# Mutating a nanobody against a DUF3870 domain-containing protein

The target is a DUF3870 domain-containing protein from Bacillota.

Target sequence: MNTVFIAGHAKLPSGMAAKSIYETLTITAEIDKKYGVIVTAGCTLATDHGKQFVQTILKGHSLQDGIQFPLDHIKRHYLGKAGNALASALMDLFKQYEQYQKSAYVQEECGVISAPSSRMNR

Starting nanobody (VHH), numbered sequentially along the chain: QLQLVESGGGLVQAGGSMRLSCAASGSYDDYRSGWHRQAPGKQRELVAAIYGERASYDDSVKGRFTISRDNTKNTVYLQMNSLKVEDTAVYYCARIVFGEEPEKYWGQGTQVTVSS

Predicted structure:
């Protein structure tokens, strides 16, 4: 399988029912490496309804197109404080995805640098 | 190599309708298509996208634009209704095809001009 798992995290408001379990909301995604398409997604919301919602709006979305479309879906269809936390967790997941892409491009300092010899006017 | 050709652009008065087409030279079952636009002096922006049966839209066009596809013609459409002057842009289609290796293709663009 040519995928990676990436997670994004956000804090829930203090005073939620299960303090240590619900202080962090996490979205997880299995992402196709080449075009950033989300194959599956999940989250740590307490309800099955919330978990299904996250999978329904994220599957098939390409992170190479940014995250404005799934953010808009969350904001319109998941009202309340949990919706804000979901949006924040998705933004964090996207940041981790961007960092993953940078790490995959990391060059060793061994004296062979093919990237500097390539220009964008090819 | 897949080629994408946009058509259907032109001049239309505000409040009017127009349908853009993006024909592909080859057939694939698993793909993601999008319509982007670039207005003068602005960055290219994703306006609508479709994967499987799920369509998504930028807020500025939601309720007015509809993306759809016809796999028998290898064509993706953008139906644009209630057009506004601010919709004036070059419209580009893009497609990610998930064959043996994922590949992304762009069309050359079609001009849409909305006059007041």
């Amino acid at each position: 399988m040519n995928t990676v798992f990436i997670a994004g995290h956000a804090k829930l408001p203090s005073g939620m029912a299960a303090k240590s379990i619900y202080e962090t909301l996490t979205i997880t995604a299995e992402i196709d490496k080449k075009y950033g398409v989300i194959v599956t997604a999940g989250c740590t919301l307490a309800t099955d309804h919330g978990k299904q919602f996250v999978q329904t709006i994220l599957k098939g979305h390409s992170l190479q197109d940014g995250i404005q479309f799934p953010l808009d879906h969350i904001k319109r269809h998941y009202l309340g404080k949990a919706g804000n936390a979901l949006a924040s967790a998705l933004m964090d997941l996207f940041k981790q995805y961007e960092q993953y892409q940078k790490s995959a491009y990391v060059q060793e300092e061994c004296g062979v640098i093919s990237a500097p010899s390539s220009r964008m006017n090819r | 190599q897949l080629q994408l050709v946009e058509s259907g652009g032109g001049l239309v008065q505000a409040g009017g309708s127009m349908r853009l087409s993006c024909a592909a030279s080859g057939s694939y079952d698993d793909y993601r298509s999008g319509w982007h636009r670039q207005a003068p002096g602005k960055q290219r922006e994703l306006v609508a996208a479709i994967y499987g049966e799920r369509a998504s839209y930028d807020d500025s066009v939601k309720g007015r634009f509809t993306i759809s596809r016809d796999n028998t013609k290898n064509t993706v459409y953008l139906q644009m209704n209630s057009l506004k002057v601010e919709d004036t842009a070059v419209y580009y289609c893009a497609r990610i095809v998930f064959g043996e290796e994922p590949e992304k293709y762009w069309g050359q663009g079609t001009q849409v001009t909305v006059s007041s």

All structures and binding outcomes here are computed predictions, not measurements.

## Design 1: R32N+Y51E+Y57F+K104L

With the starting nanobody as the template, R32N+Y51E+Y57F+K104L is expected to reduce affinity. In the template, R32 (CDR1) forms a salt bridge with target D65 and a hydrogen bond to the G60 backbone. Binder Y51 and Y57 (CDR2) respectively touch target G60 and graze F69, while K104 (CDR3) holds target Y35. The variant cannot be placed reliably, so the cause is unresolved.

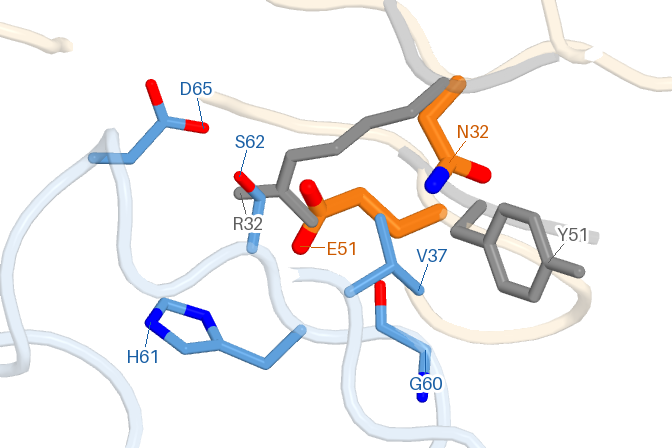
Y51E and R32N overlaid on the template's pose near target G60 and D65, with old side chains gray, new ones orange and target residues blue. Only one of the repeated predictions is pictured each time, with dashes for its possible hydrogen bonds; the text goes by what most predictions agree on, which may be fewer bonds.

## Design 2: R32S+R54V

R32S+R54V gives a far better predicted binder and becomes the template. Binder S32 gives up the salt bridge to target D65 but keeps the hydrogen bond to G60 and now nestles against it. In CDR2, V54 trades arginine's hydrogen bond to the target K59 backbone for packing against H73. Binder P102 also gains contact with target V37. Shedding two long, charged side chains may allow a closer fit, though their contributions cannot be separated.

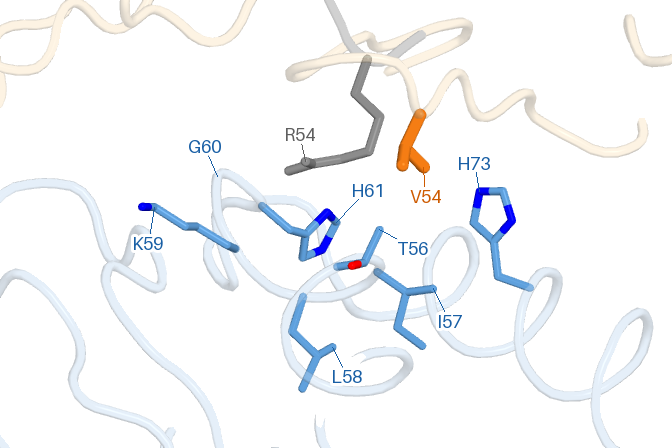
R54V with target K59, G60 and H73.

## Design 3: Y51E+F98W+P102R+K104I

Predicted affinity falls sharply with Y51E+F98W+P102R+K104I. The template's Y51 lies against target K59 and G60, and its CDR3 residues F98, P102 and K104 cover a patch around target Y35 and V37. No dependable binding mode emerges. New charges and extra bulk may disturb this packing.

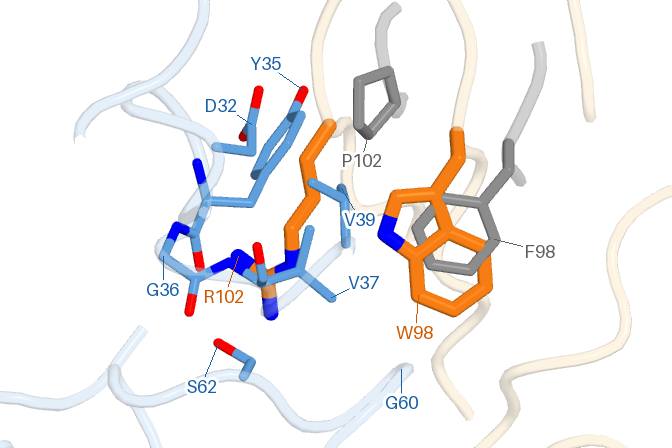
F98W and P102R overlaid on the template's pose near target D32, Y35 and V37.

## Design 4: S56G+Y57W

The CDR2 pair S56G+Y57W makes a much poorer predicted binder. Binder S56 normally rests on target F69 and hydrogen-bonds to H73, while Y57 only brushes F69 and D72. Glycine removes the hydroxyl and may loosen the backbone, but the variant's placement is uncertain and tryptophan could also contribute.

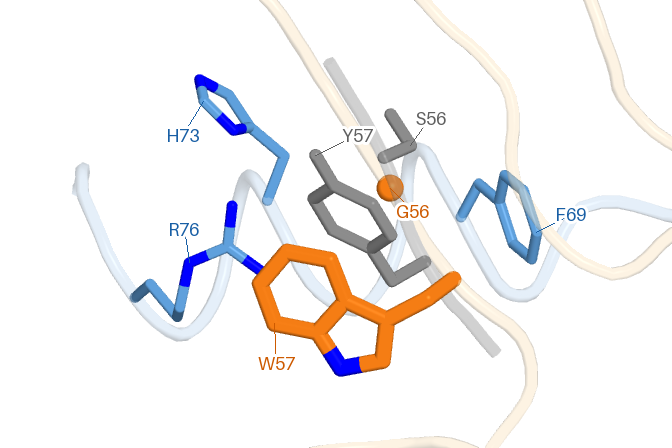
S56G and Y57W with target F69, H73 and R76.

## Design 5: Y51K+K104V

Y51K+K104V is expected to reduce affinity greatly. Binder position 51 exchanges a ring for a positive charge beside target K59, which could repel it. Position 104 loses the long side chain that lies along target Y35. Without a credible model of the complex, either explanation remains possible.

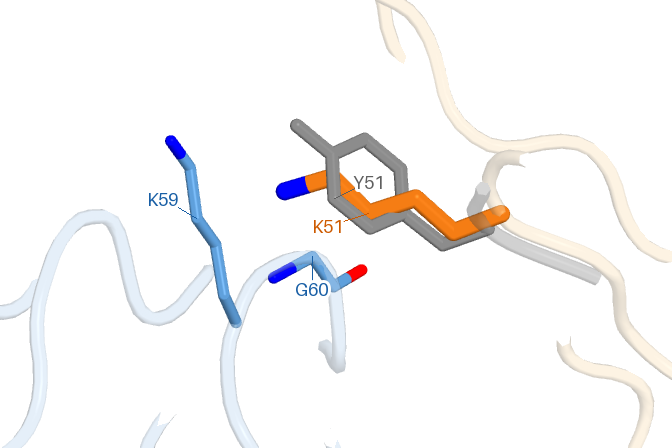
Y51K overlaid on the template's pose beside target K59 and G60.

## Design 6: A55T

A55T, in CDR2, is expected to enhance affinity and is carried forward. Alanine and threonine both hydrogen-bond to target H73 through their backbone, so the contacts do not explain the gain. The branched threonine might steady the local conformation.

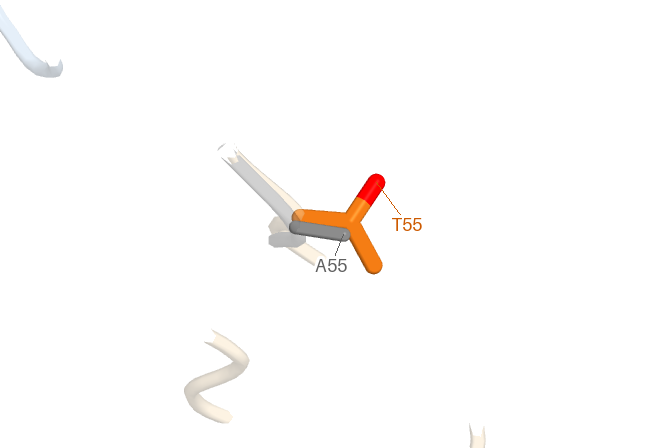
A55T, with no target residue close enough to be drawn.

## Design 7: S32Y

S32Y yields a far poorer predicted binder. The tyrosine leaves serine's contacts with target G60 to touch H61, S62 and D65, hydrogen-bonding to the last. The nanobody shifts: its Y51 reaches target I57 and H61, while F98 loses target G60 and P102 loses target V37. The ring seems to make its new contacts at the cost of the overall fit.

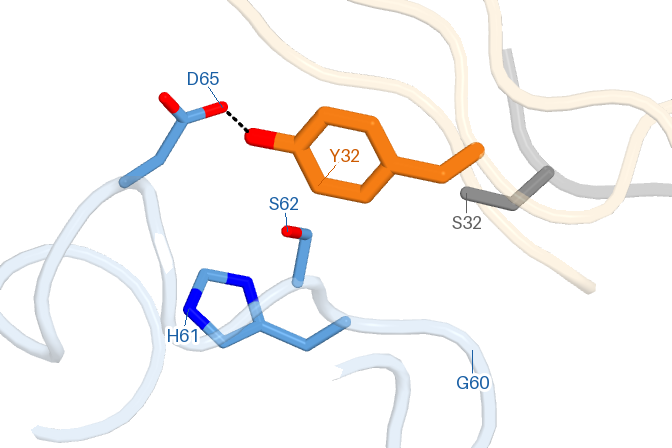
S32Y with target G60, H61, S62 and D65.

## Design 8: K104I

On its own, K104I lowers predicted affinity. Isoleucine still touches target Y35, but the hydrogen bond from the binder's backbone to that residue disappears. A new salt bridge between binder D30 and target K59 apparently does not compensate. A side-chain change can thus cost a backbone interaction, perhaps by altering how the loop sits.

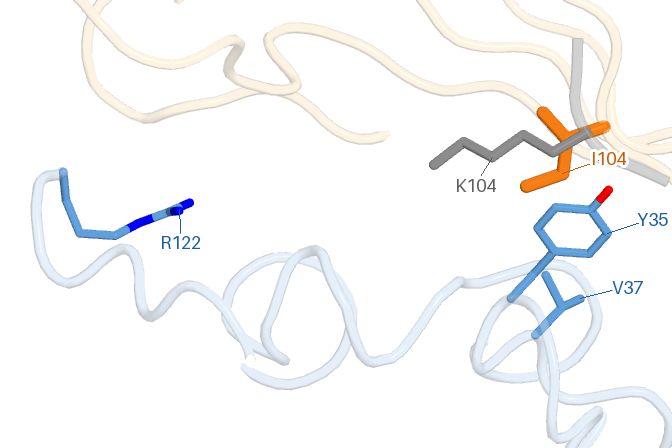
K104I with target Y35, V37 and R122.

## Design 9: F98L

F98L produces a better predicted binder, which takes over as the template. This CDR3 position keeps its contact with target V37 and exchanges G60 for K59. Leucine is hydrophobic but more flexible than phenylalanine, which may suit a surface formed by a valine and the aliphatic stem of a lysine.

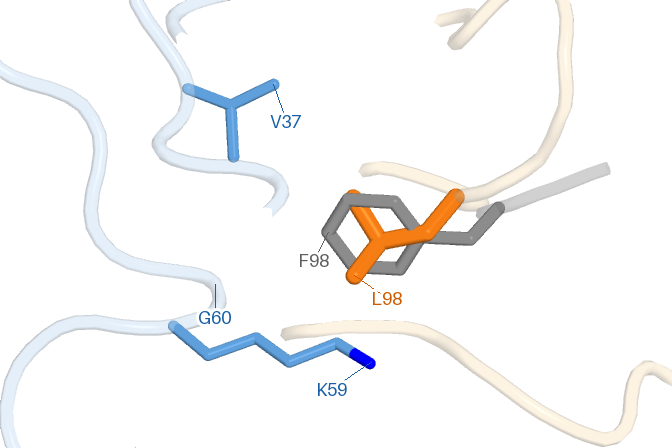
F98L with target V37, K59 and G60.

## Design 10: Y51W

Y51W is expected to reduce affinity. Where tyrosine touches target K59 and G60, tryptophan spreads across I57, G60, H61, F69 and P70 and hydrogen-bonds to the I57 backbone. However, binder T55 and S56 both lose their hydrogen bonds to target H73, with T55 turning to R76, and binder L98 slips from target V37 to G60. The displaced interactions appear to matter more than those the larger ring adds.

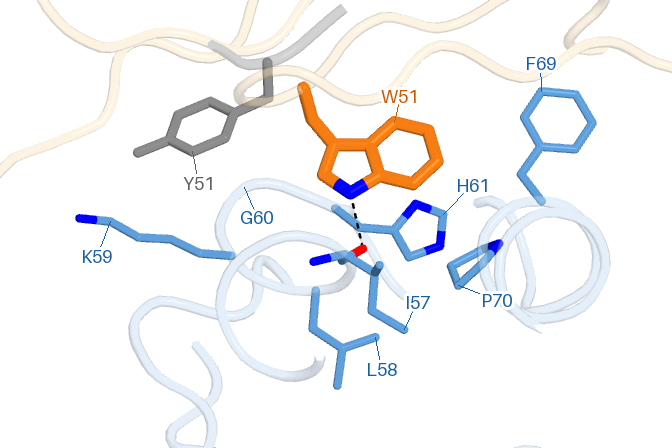
Y51W with target I57, G60, H61, F69 and P70.

## Design 11: Y51N+S56N+I96L+E101Q

A large drop in predicted affinity follows Y51N+S56N+I96L+E101Q. Besides altering two CDR2 contact residues, it changes I96 and E101 in CDR3, which respectively touch target V37 and hydrogen-bond to target N2. The variant has no trustworthy bound arrangement, and no single mutation can be blamed.

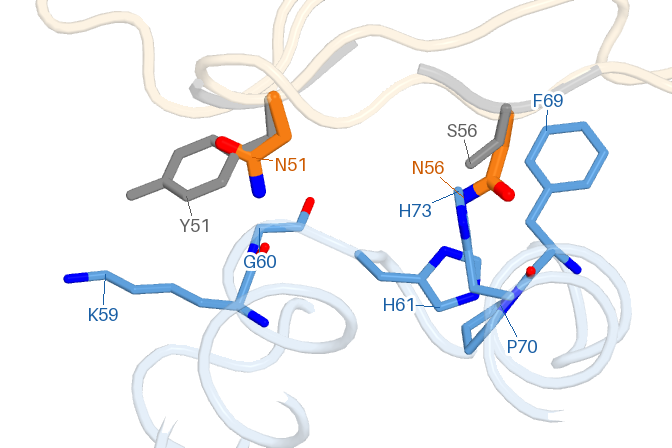
Y51N and S56N overlaid on the template's pose near target K59, G60, F69 and H73.

## Design 12: G52E+E53G+E101T+P102V

G52E+E53G+E101T+P102V is expected to enhance affinity, and all four mutations enter the template. CDR2 positions 52 and 53 make no lasting target contact before or after. In CDR3, T101 only grazes target N2, losing the hydrogen bond, and V102 sits against target D32 and V37 as proline does. Binder Y51, D58 and L98 lose contact with target G60, F69 and V37, respectively. These contacts do not account for the improvement, which might come from loop shape.

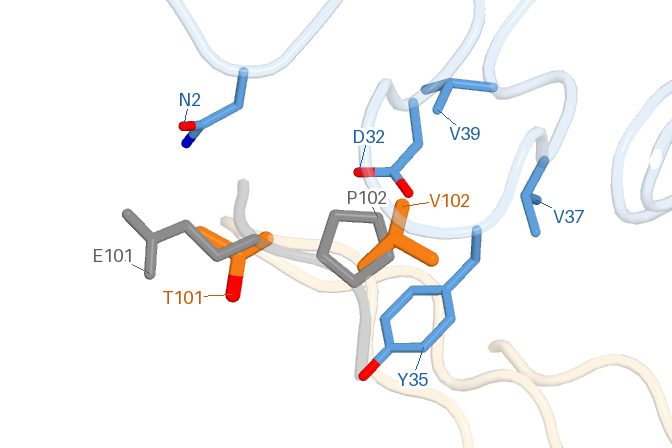
P102V and E101T with target N2, D32 and V37.

## Design 13: D30L+V102F

D30L+V102F is a much poorer predicted binder. In CDR1, L30 gives up aspartate's faint contact with target K59. F102 keeps target V37 but trades D32 for V39, and binder L98 comes away from target K59. The ring may displace CDR3, or the negative charge near K59 may be missed.

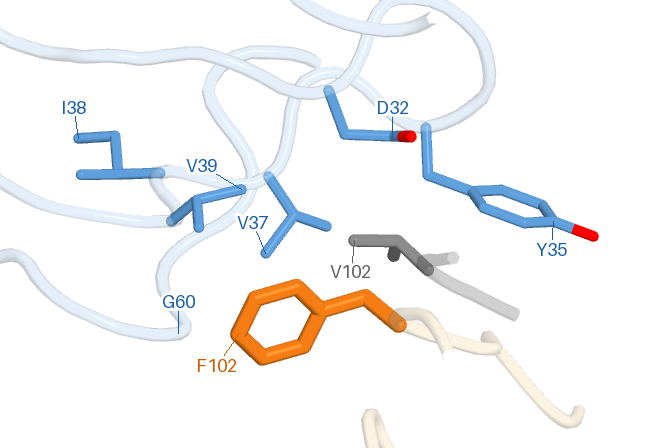
V102F with target D32, V37 and V39.

## Design 14: L98V

L98V reduces predicted affinity. The template's leucine leans on target K59, whereas valine merely skims V37. Valine is probably too short to reach across. Since phenylalanine also fares worse than leucine, an intermediate size seems to fit best.

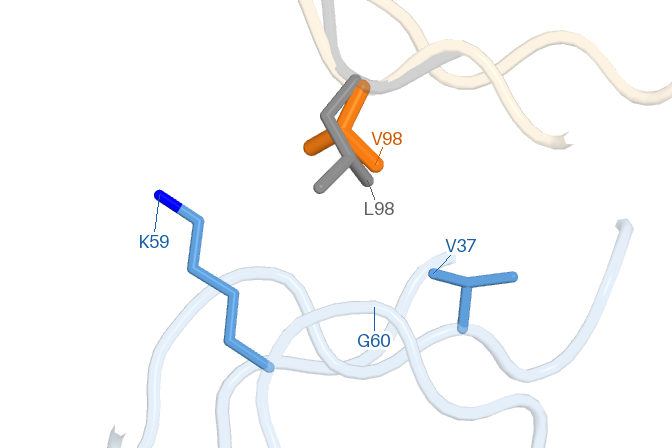
L98V with target V37, K59 and G60.

## Design 15: S56Y

Affinity is expected to fall steeply with S56Y. Serine fits against target F69 while hydrogen-bonding to H73, and with tyrosine no convincing complex is found. The ring likely lacks room. This agrees with the glycine and asparagine designs in suggesting a need for serine's particular size and hydroxyl, although those carry other mutations.

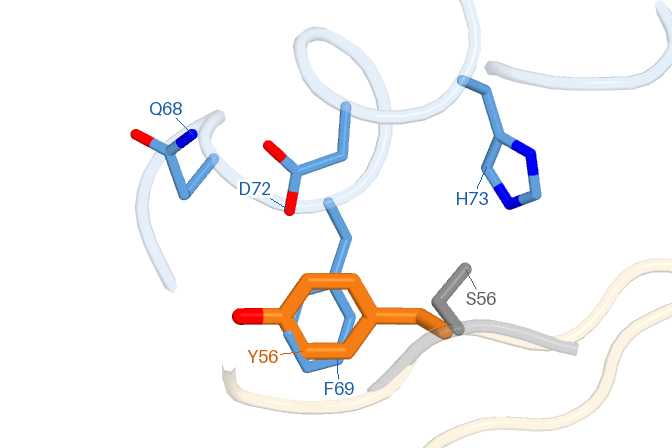
S56Y overlaid on the template's pose near target F69, D72 and H73.

## Design 16: S32L+V102W+E103I+K104V

S32L+V102W+E103I+K104V makes a far poorer predicted binder. Leucine removes the hydroxyl beside target G60, and tryptophan adds bulk at target D32 and V37. Binder E103, which brushes target Y35, and K104, which rests on it, both become branched hydrophobic residues. Crowding is plausible, but the variant's position is too uncertain to tell.

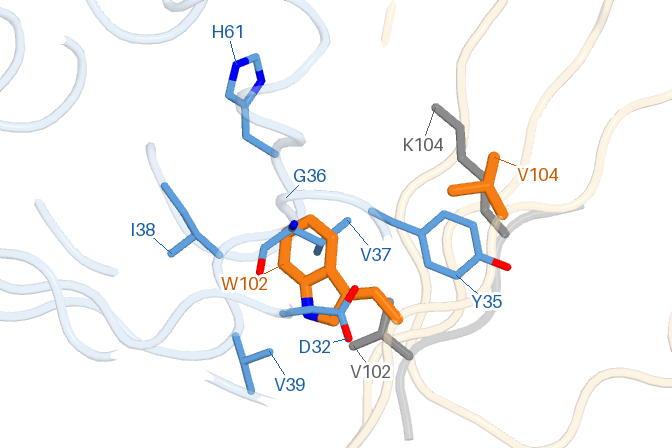
V102W and K104V overlaid on the template's pose near target D32, Y35 and V37.

## The final design

The best overall is design 12, which carries R32S+G52E+E53G+R54V+A55T+F98L+E101T+P102V. It is a far better predicted binder than the starting nanobody, and its interface is modelled with confidence.

Final sequence: QLQLVESGGGLVQAGGSMRLSCAASGSYDDYSSGWHRQAPGKQRELVAAIYEGVTSYDDSVKGRFTISRDNTKNTVYLQMNSLKVEDTAVYYCARIVLGETVEKYWGQGTQVTVSS

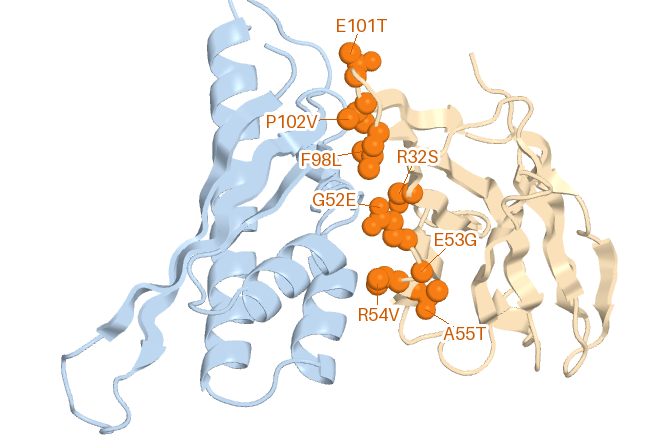
The whole final complex, with the target pale blue, the binder pale orange and side chains that differ from the start as orange spheres.

## What this target wants from a binder

At the target helix bearing F69 and H73, the predictions favor close packing supported by hydrogen bonds. Binder L46, A49 and S56 cover F69, while V54, the T55 backbone and S56 engage H73. Serine is preferred at binder position 56 and threonine at 55.

At the target's K59–G60 loop, they favor a small hydrogen-bonding serine at binder position 32, tyrosine at 51 and a medium-sized aliphatic leucine at 98. Around target D32, Y35 and V37, they favor compact hydrophobic residues, binder I96 and V102, with lysine retained at 104 against Y35.

The main thing to avoid is extra bulk: tyrosine at binder position 32 or 56 and tryptophan at 51 each lower predicted affinity, even where new contacts form. Valine at 98 and isoleucine at 104 are also disfavored. Charges at 51 and large residues at 102 look unfavorable too, though they appear only alongside other mutations.